Scientist: Which surface of the target, a bacterial STAS domain-containing protein, does this nanobody cover? Here are the sequences.

Target: MGPVESNTEMSIEVRNGNLHVRLQGAFGIDTAMILTSHISRRYREGSNVFIHTSGVTTVSPQSREMFQTMLGVYNLPVKHIYLMGEKGFKICHDGGRVIVRNTSGSRKKCGNSCKNCR

Starting nanobody: QVQLQESGGGLVQAGGSLRLSCTTSGLTSGITLLSWFRQAPGEEREFVGAIKTGDGKLDYADSVKGRFTISRDNAKNTFYLQMNSLKTEDTAVYYCAALLLPSRAGLSFAVYWGQGTQVTVSS

In silico complex, binder last:
Amino acid sequence: MGPVESNTEMSIEVRNGNLHVRLQGAFGIDTAMILTSHISRRYREGSNVFIHTSGVTTVSPQSREMFQTMLGVYNLPVKHIYLMGEKGFKICHDGGRVIVRNTSGSRKKCGNSCKNCR
Amino acid sequence: QVQLQESGGGLVQAGGSLRLSCTTSGLTSGITLLSWFRQAPGEEREFVGAIKTGDGKLDYADSVKGRFTISRDNAKNTFYLQMNSLKTEDTAVYYCAALLLPSRAGLSFAVYWGQGTQVTVSS
């Protein structure tokens, strides 16, 4: 079996003490595994993670479950992980939140979507 | 590059046991996670269990907890899936996978998959 390297590009940086990950391309099982591994390696206790989804083209049906599973594998703090943008609703984990912009450009901390969004 | 090869699959009756092996070769020093997945016909690939290479911590899917056990033999570059109390719904192709950080300069993880081994559980 040849190697399966991620074709999803991720840009990762820290801003004001929080981790920002920008995704480009298809969000699949491999993407979920690699994303959570990068978060696990770089996450600092007490900070937040913002996953920017504007560059996501597709989300496979099982990648959301894989994202949830891998958060558990790495014991990541689900309440500190936010998905930014509309594609976030297709990725969002239990206990997570999706942030989208309204028509005025203001951010809304929670959209209509993760079943637990408040 | 990392290569993975599964073995040990076969036909087994429900309630039986089977042990799968996954041998890793190549540039294995960067492997951070070793895992088992499975895929039944018409289904997407699902997580079975994993071991973190750094601390040996294990994690399992709820559907297999208490029945399946992962272990390693580092001298043989092999890790195992011991499957007990097998059920017909465990029928699938089983894959091992390695999550690798091959270069600090790139800081990009890669996933390597084996070719799979068939497990068939008959009632």

Colleague: A mostly helical face, with the target's Met33, Ile34, Met66 and Val73 offering nonpolar surface and its Asp30, His38 and Arg41 adding polar groups. The nanobody covers it with CDR2, CDR3 and framework residues, including Phe37 and Phe47. Numbering is sequential along each chain, not by an antibody scheme. All structures and binding effects here are computed, and none has been tested experimentally.

Scientist: Each design is compared with the best so far, the incumbent. What does Ser35→Ala/Leu99→Met do to binding?

Colleague: Decline, and the predicted drop is large. The binder's Ser35, in CDR1, grazes the target's Met33, while Leu99, in CDR3, brushes the target's Ile34, Ser37 and Tyr74. The variant has no reliable placement on the target. Losing a hydroxyl or a branched side chain may disturb the loops, but I can't separate the two.

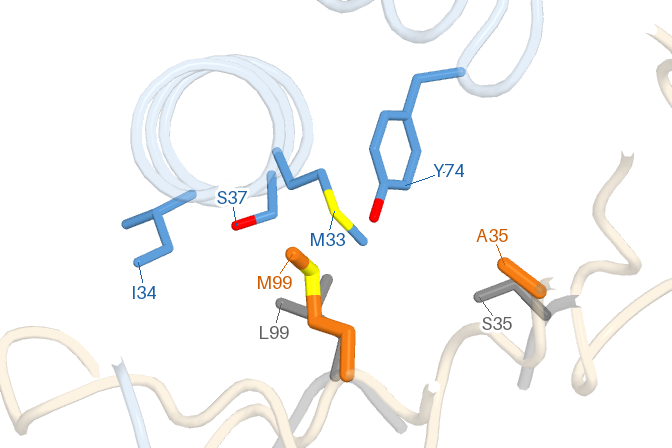
Ser35→Ala/Leu99→Met near the target's Met33, Ile34, Ser37 and Tyr74, with old side chains gray, new ones orange and target residues blue. Each close-up shows one of several predicted models, with close polar atoms joined by dashes; the text counts only contacts that most of the models share.

Scientist: Is binding enhanced by Leu33→Gly?

Colleague: No, it is predicted to be greatly diminished. The binder's Leu33, in CDR1, lightly touches the target's Met70, Val73 and Tyr74, and with glycine the model can't settle on a complex. Removing the side chain probably uncovers a nonpolar patch and loosens the loop, so even light contacts may matter.

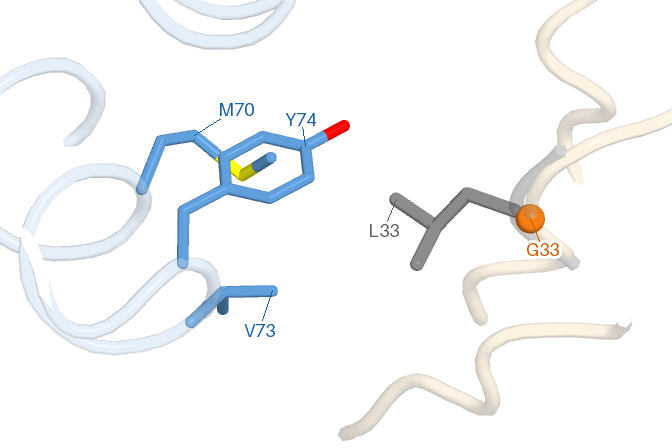
Leu33→Gly laid onto the earlier design's pose, beside the target's Met70, Val73 and Tyr74.

Scientist: Frankly, is Leu33→Gln/Phe109→Leu bad news?

Colleague: Yes, predicted binding suffers badly. Glutamine puts a polar amide where leucine meets that patch. In CDR3, leucine replaces a ring that rests against the target's Ile34, Ser37, His38 and Arg41. No dependable pose emerges, and either substitution could be responsible.

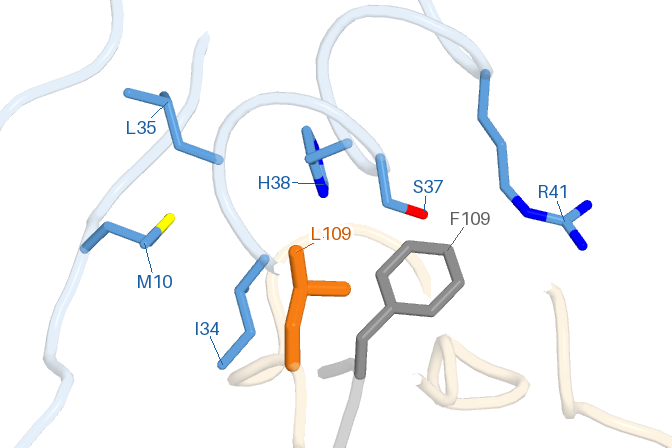
Phe109→Leu, with the target's Ile34, Ser37, His38 and Arg41.

Scientist: Verdict on Val111→Arg/Tyr112→Thr?

Colleague: Strongly detrimental, by the prediction. In CDR3, Val111 nestles against the target's Asp30, Met33 and Ile34, and Tyr112 lies on the target's Pro3. The variant's placement is uncertain. Arginine could in principle pair with that aspartate, but may be too long and polar for the spot, and threonine gives up an aromatic surface.

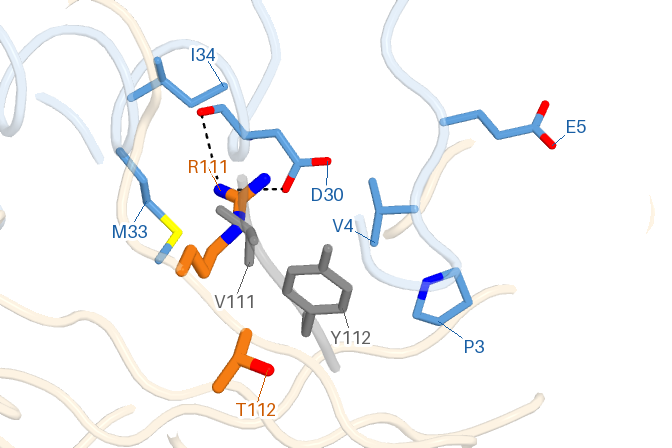
Val111→Arg/Tyr112→Thr, with the target's Pro3, Asp30, Met33 and Ile34.

Scientist: Your best estimate: does Lys52→Arg/Phe109→Asn strengthen, weaken or preserve binding?

Colleague: Preserves it, by this estimate. In CDR2, Lys52 hydrogen-bonds to the backbone of the target's Val73, whereas arginine leans on the target's Tyr74. Asn109 keeps contact with the target's Ile34 and His38, hydrogen-bonding to the histidine, but lets go of Ser37 and Arg41.

Elsewhere, the binder's Lys57 takes over the Val73 bond, its Glu44 bonds to the target's Gln62, and its Leu99 settles against Ile34. The gains seem to offset the losses, so we still keep the starting design.

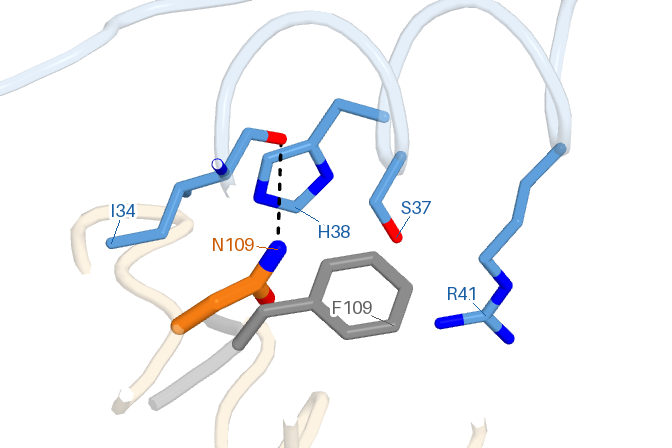
Phe109→Asn, with the target's Ile34, Ser37, His38 and Arg41.

Scientist: How does Ser35→Arg/Leu107→Gly compare with the incumbent in affinity?

Colleague: It falls far short in the prediction. The binder's Ser35 only skims the target's Met33, and Leu107, in CDR3, only skims the target's His38. With both replaced, no convincing complex forms in the model. Arginine might crowd a nonpolar area, or glycine might slacken CDR3.

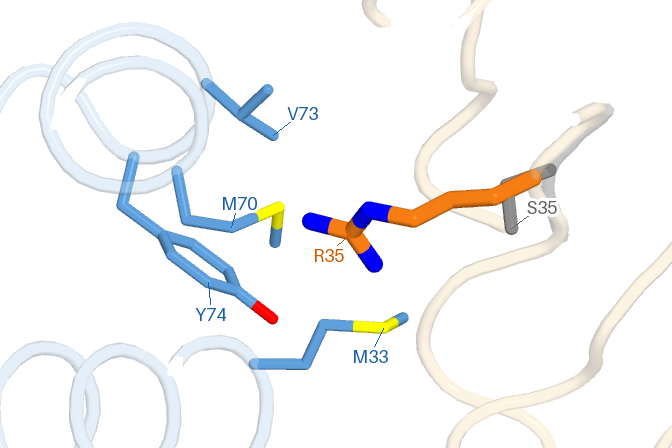
Ser35→Arg laid onto the earlier design's pose, near the target's Met33, Met70, Val73 and Tyr74.

Scientist: A verdict on the effect of Thr32→Glu/Gly106→Thr?

Colleague: Improvement, predicted to be large. Thr32, in CDR1, has no lasting contact, but the longer glutamate reaches the target's Tyr74 and hydrogen-bonds to it. Position 106, in CDR3, makes no stable contact before or after, and the binder's Leu101 loses its packing on the target's Arg41. The new bond is a plausible cause, though threonine could also stiffen the loop. Both substitutions enter the incumbent.

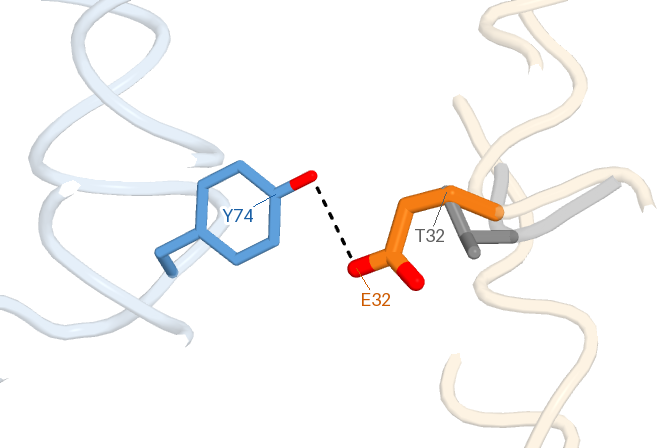
Thr32→Glu, with the target's Tyr74.

Scientist: Does Leu99→Phe enhance binding?

Colleague: No, the computed binding is much diminished. The binder's Leu99 lightly contacts the target's Met33, Ile34, Ser37 and Tyr74. Phenylalanine presses on the target's Met33, Met66 and Met70, but with the nanobody in a different pose. Rings generally suit methionines, yet this one may not fit the original arrangement.

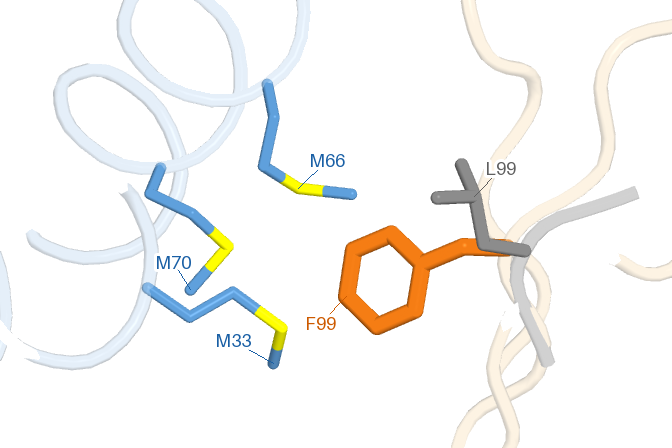
Leu99→Phe, with the old binder laid onto the new pose, beside the target's Met33, Met66 and Met70.

Scientist: Is Leu33→Pro bad news?

Colleague: Yes, modelled binding suffers heavily. In the incumbent, the binder's Leu33 sits against the target's Met70, while the proline variant can't be placed with confidence. Proline is shorter and constrains the backbone. Like glycine, it probably can't supply leucine's reach or preserve the loop's shape.

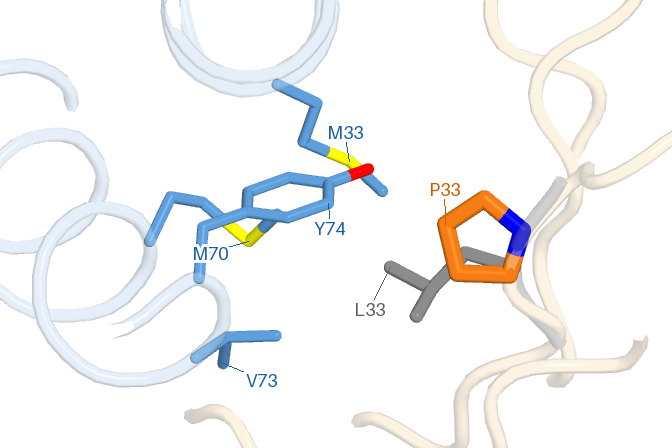
Leu33→Pro laid onto the earlier design's pose, near the target's Met33, Met70, Val73 and Tyr74.

Scientist: And the verdict on Glu32→Ser?

Colleague: Predicted to be very detrimental. The glutamate's hydrogen bond to the target's Tyr74 gives way to a glancing touch. Serine, like the original threonine, is short and uncharged. Since the binder's Thr106 remains, this isolates position 32 and suggests that glutamate's length, charge or both matter.

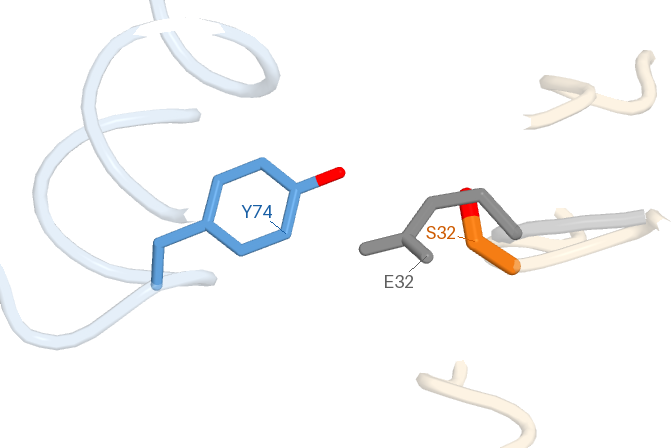
Glu32→Ser, with the target's Tyr74.

Scientist: Would you estimate that Leu99→Ala/Val111→His strengthens, weakens or preserves binding?

Colleague: Weakens it greatly, by this estimate. Both binder residues meet the target's Met33 and Ile34, Leu99 lightly and Val111 closely, and the variant has no well-defined pose. Alanine may leave a gap, while histidine brings a polar ring to a largely nonpolar spot. Their shares of the loss are unknown.

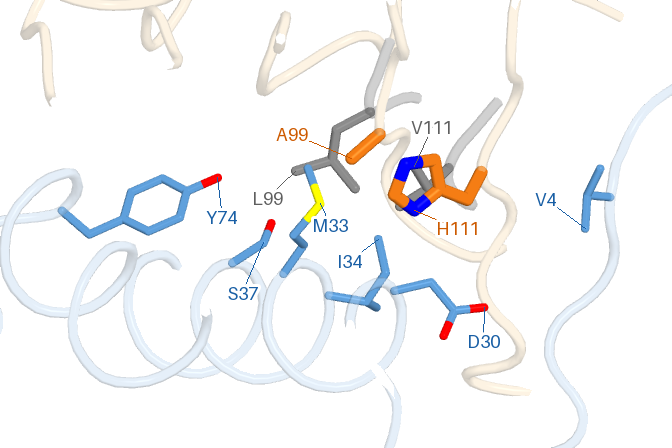
Leu99→Ala/Val111→His, with the target's Asp30, Met33, Ile34, Ser37 and Tyr74.

Scientist: Where does Ser108→Glu stand against the incumbent?

Colleague: It matches it closely in predicted affinity. Ser108, in CDR3, hydrogen-bonds to the target's His38, whereas glutamate holds no consistent contact. That bond appears dispensable, perhaps because water can satisfy the same groups. The incumbent stays.

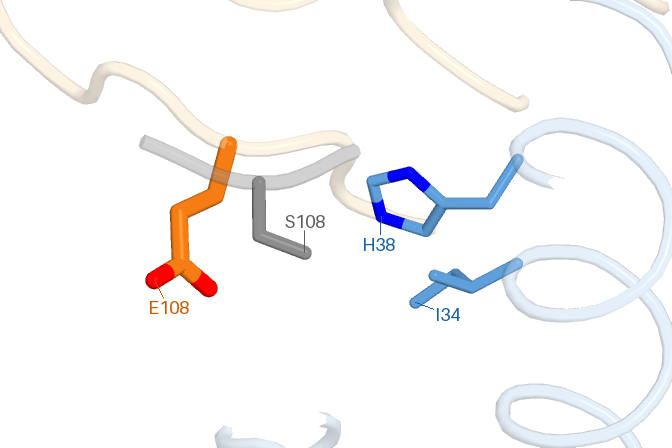
Ser108→Glu, with the target's Ile34 and His38.

Scientist: Leu33→Trp/Phe109→Asn?

Colleague: Decline, a steep one in the model. The binder's Leu33 rests on the target's Met70, and its Phe109 spans the target's Ile34, Ser37, His38 and Arg41. The variant finds no trustworthy pose. Asn109 is tolerated alongside Arg52, so I suspect tryptophan's bulk, although the different background leaves that unproven.

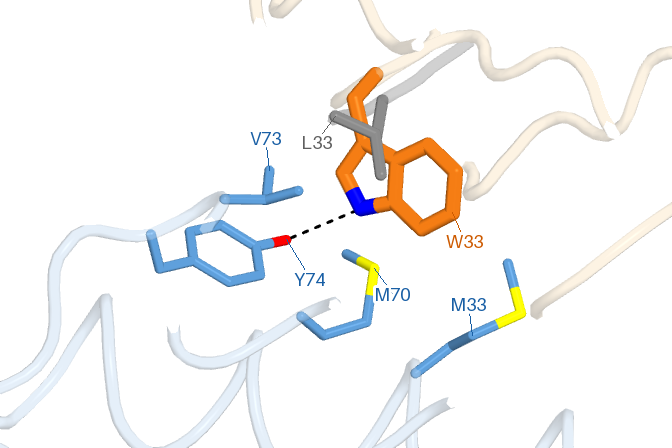
Leu33→Trp, with the target's Met33, Met70, Val73 and Tyr74.

Scientist: Is binding enhanced by Ser108→Asp/Val111→Leu?

Colleague: No, it is predicted to be essentially unaltered. Aspartate keeps serine's hydrogen bond to the target's His38. Leucine keeps valine's contacts with the target's Asp30 and Met33, but not Ile34. A slightly larger aliphatic side chain seems acceptable there, though neither substitution is kept.

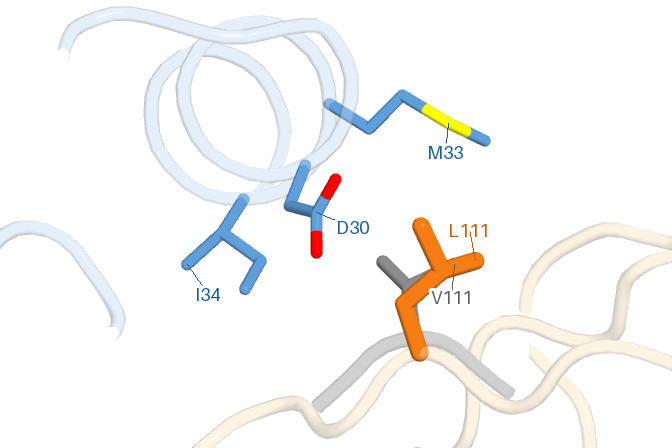
Val111→Leu, with the target's Asp30, Met33 and Ile34.

Scientist: Candidly, is Asp59→Tyr bad news?

Colleague: No, good news: predicted binding rises. Asp59, in CDR2, lies against the target's Val73. Tyrosine keeps that contact and adds a hydrogen bond to the valine's backbone. A ring likely suits this nonpolar neighbour better than a carboxylate does. The binder's Trp113 loses contact with the target's Val4, but Tyr59 joins the incumbent.

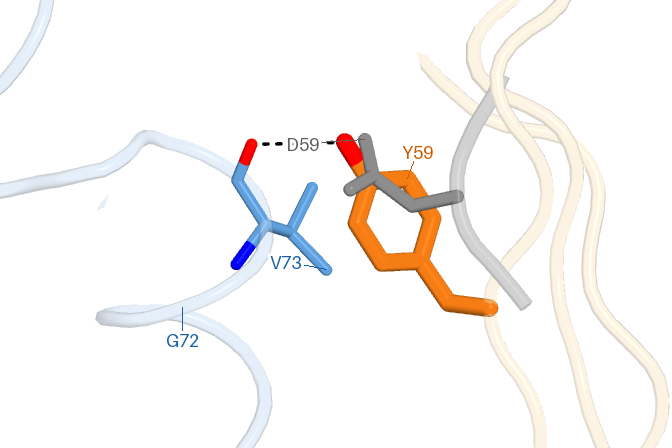
Asp59→Tyr, with the target's Gly72 and Val73.

Scientist: Verdict on Pro102→Ile/Ser108→Arg?

Colleague: Beneficial, as modelled. In CDR3, Pro102 rests on the target's Arg41, whereas isoleucine just brushes the target's Glu5. Arg108 drops serine's bond to the target's His38 and has no steady partner. Those local changes don't explain the gain.

Elsewhere, the binder's Glu32 trades its Tyr74 bond for a salt bridge with the target's Arg41. The binder's Lys52 moves from Tyr74 to a hydrogen bond with the Val73 backbone, and its Glu46 meets the target's Gln62. A reshaped CDR3 may permit this, but neither substitution can be credited alone. Both are carried forward.

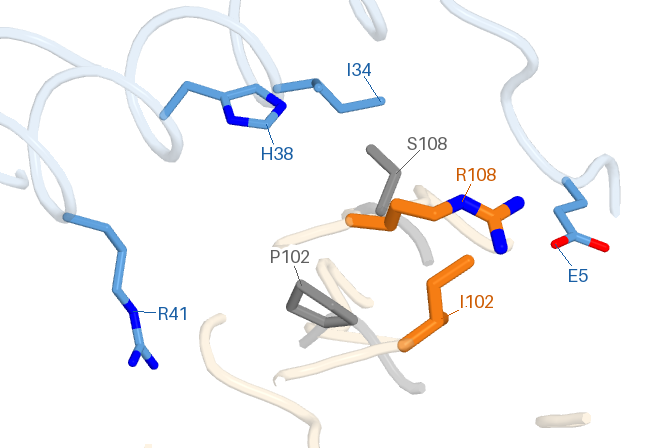
Pro102→Ile/Ser108→Arg, with the target's Glu5, Ile34, His38 and Arg41.

Scientist: By your estimate, does Lys52→Pro strengthen, weaken or preserve binding?

Colleague: Preserves it, in the prediction. Proline retains lysine's packing on the target's Val73 but loses the backbone hydrogen bond, while the binder's Tyr59 gains contact with the target's Gly72. As with the arginine variant, neighbouring residues seem able to compensate. The incumbent keeps lysine.

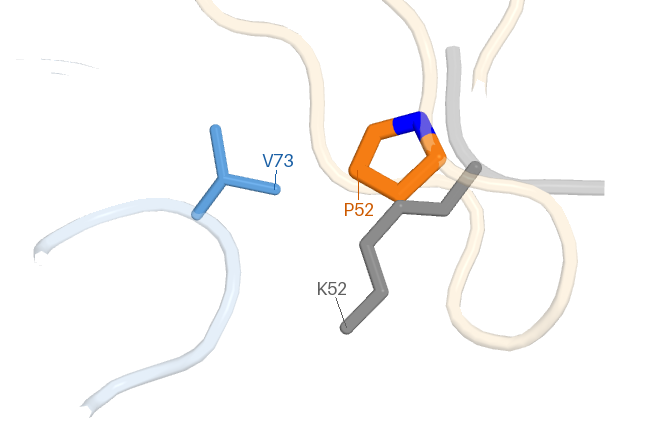
Lys52→Pro, with the target's Val73.

Scientist: So which design is best overall?

Colleague: The one carrying Thr32→Glu/Asp59→Tyr/Pro102→Ile/Gly106→Thr/Ser108→Arg. It is predicted to bind far better than the start, with a confidently modelled interface.

Final nanobody: QVQLQESGGGLVQAGGSLRLSCTTSGLTSGIELLSWFRQAPGEEREFVGAIKTGDGKLYYADSVKGRFTISRDNAKNTFYLQMNSLKTEDTAVYYCAALLLISRATLRFAVYWGQGTQVTVSS

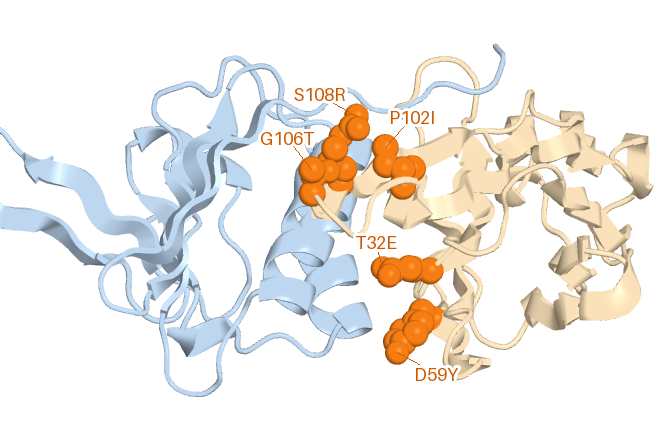
The whole final complex, with the target pale blue, the binder pale orange and side chains that differ from the start as orange spheres.

Scientist: What does this target want from a binder?

Colleague: The predictions favor a nonpolar centre with polar contacts around it. The binder's Leu33 covers the target's Met70, Leu99 meets Met33, and valine or leucine at 111 lies by Asp30 and Met33. In the framework, Phe37 and Phe47 cover the target's Met66, while Glu44 and Trp113 hydrogen-bond to its Ser60 and Asp30 respectively, though none of these four is varied.

Around that centre, they favor glutamate at binder position 32, within reach of the target's Tyr74 or Arg41, and tyrosine at 59 against Val73. Phe109 covers the helix bearing the target's His38, although asparagine can serve in one combination. Positions 52 and 108 look permissive.

The predictions argue against shortening Glu32 to serine or replacing Leu33 or Leu99. They also disfavor changing Ser35 or putting a bulky polar residue at 111, though that evidence comes only from paired substitutions.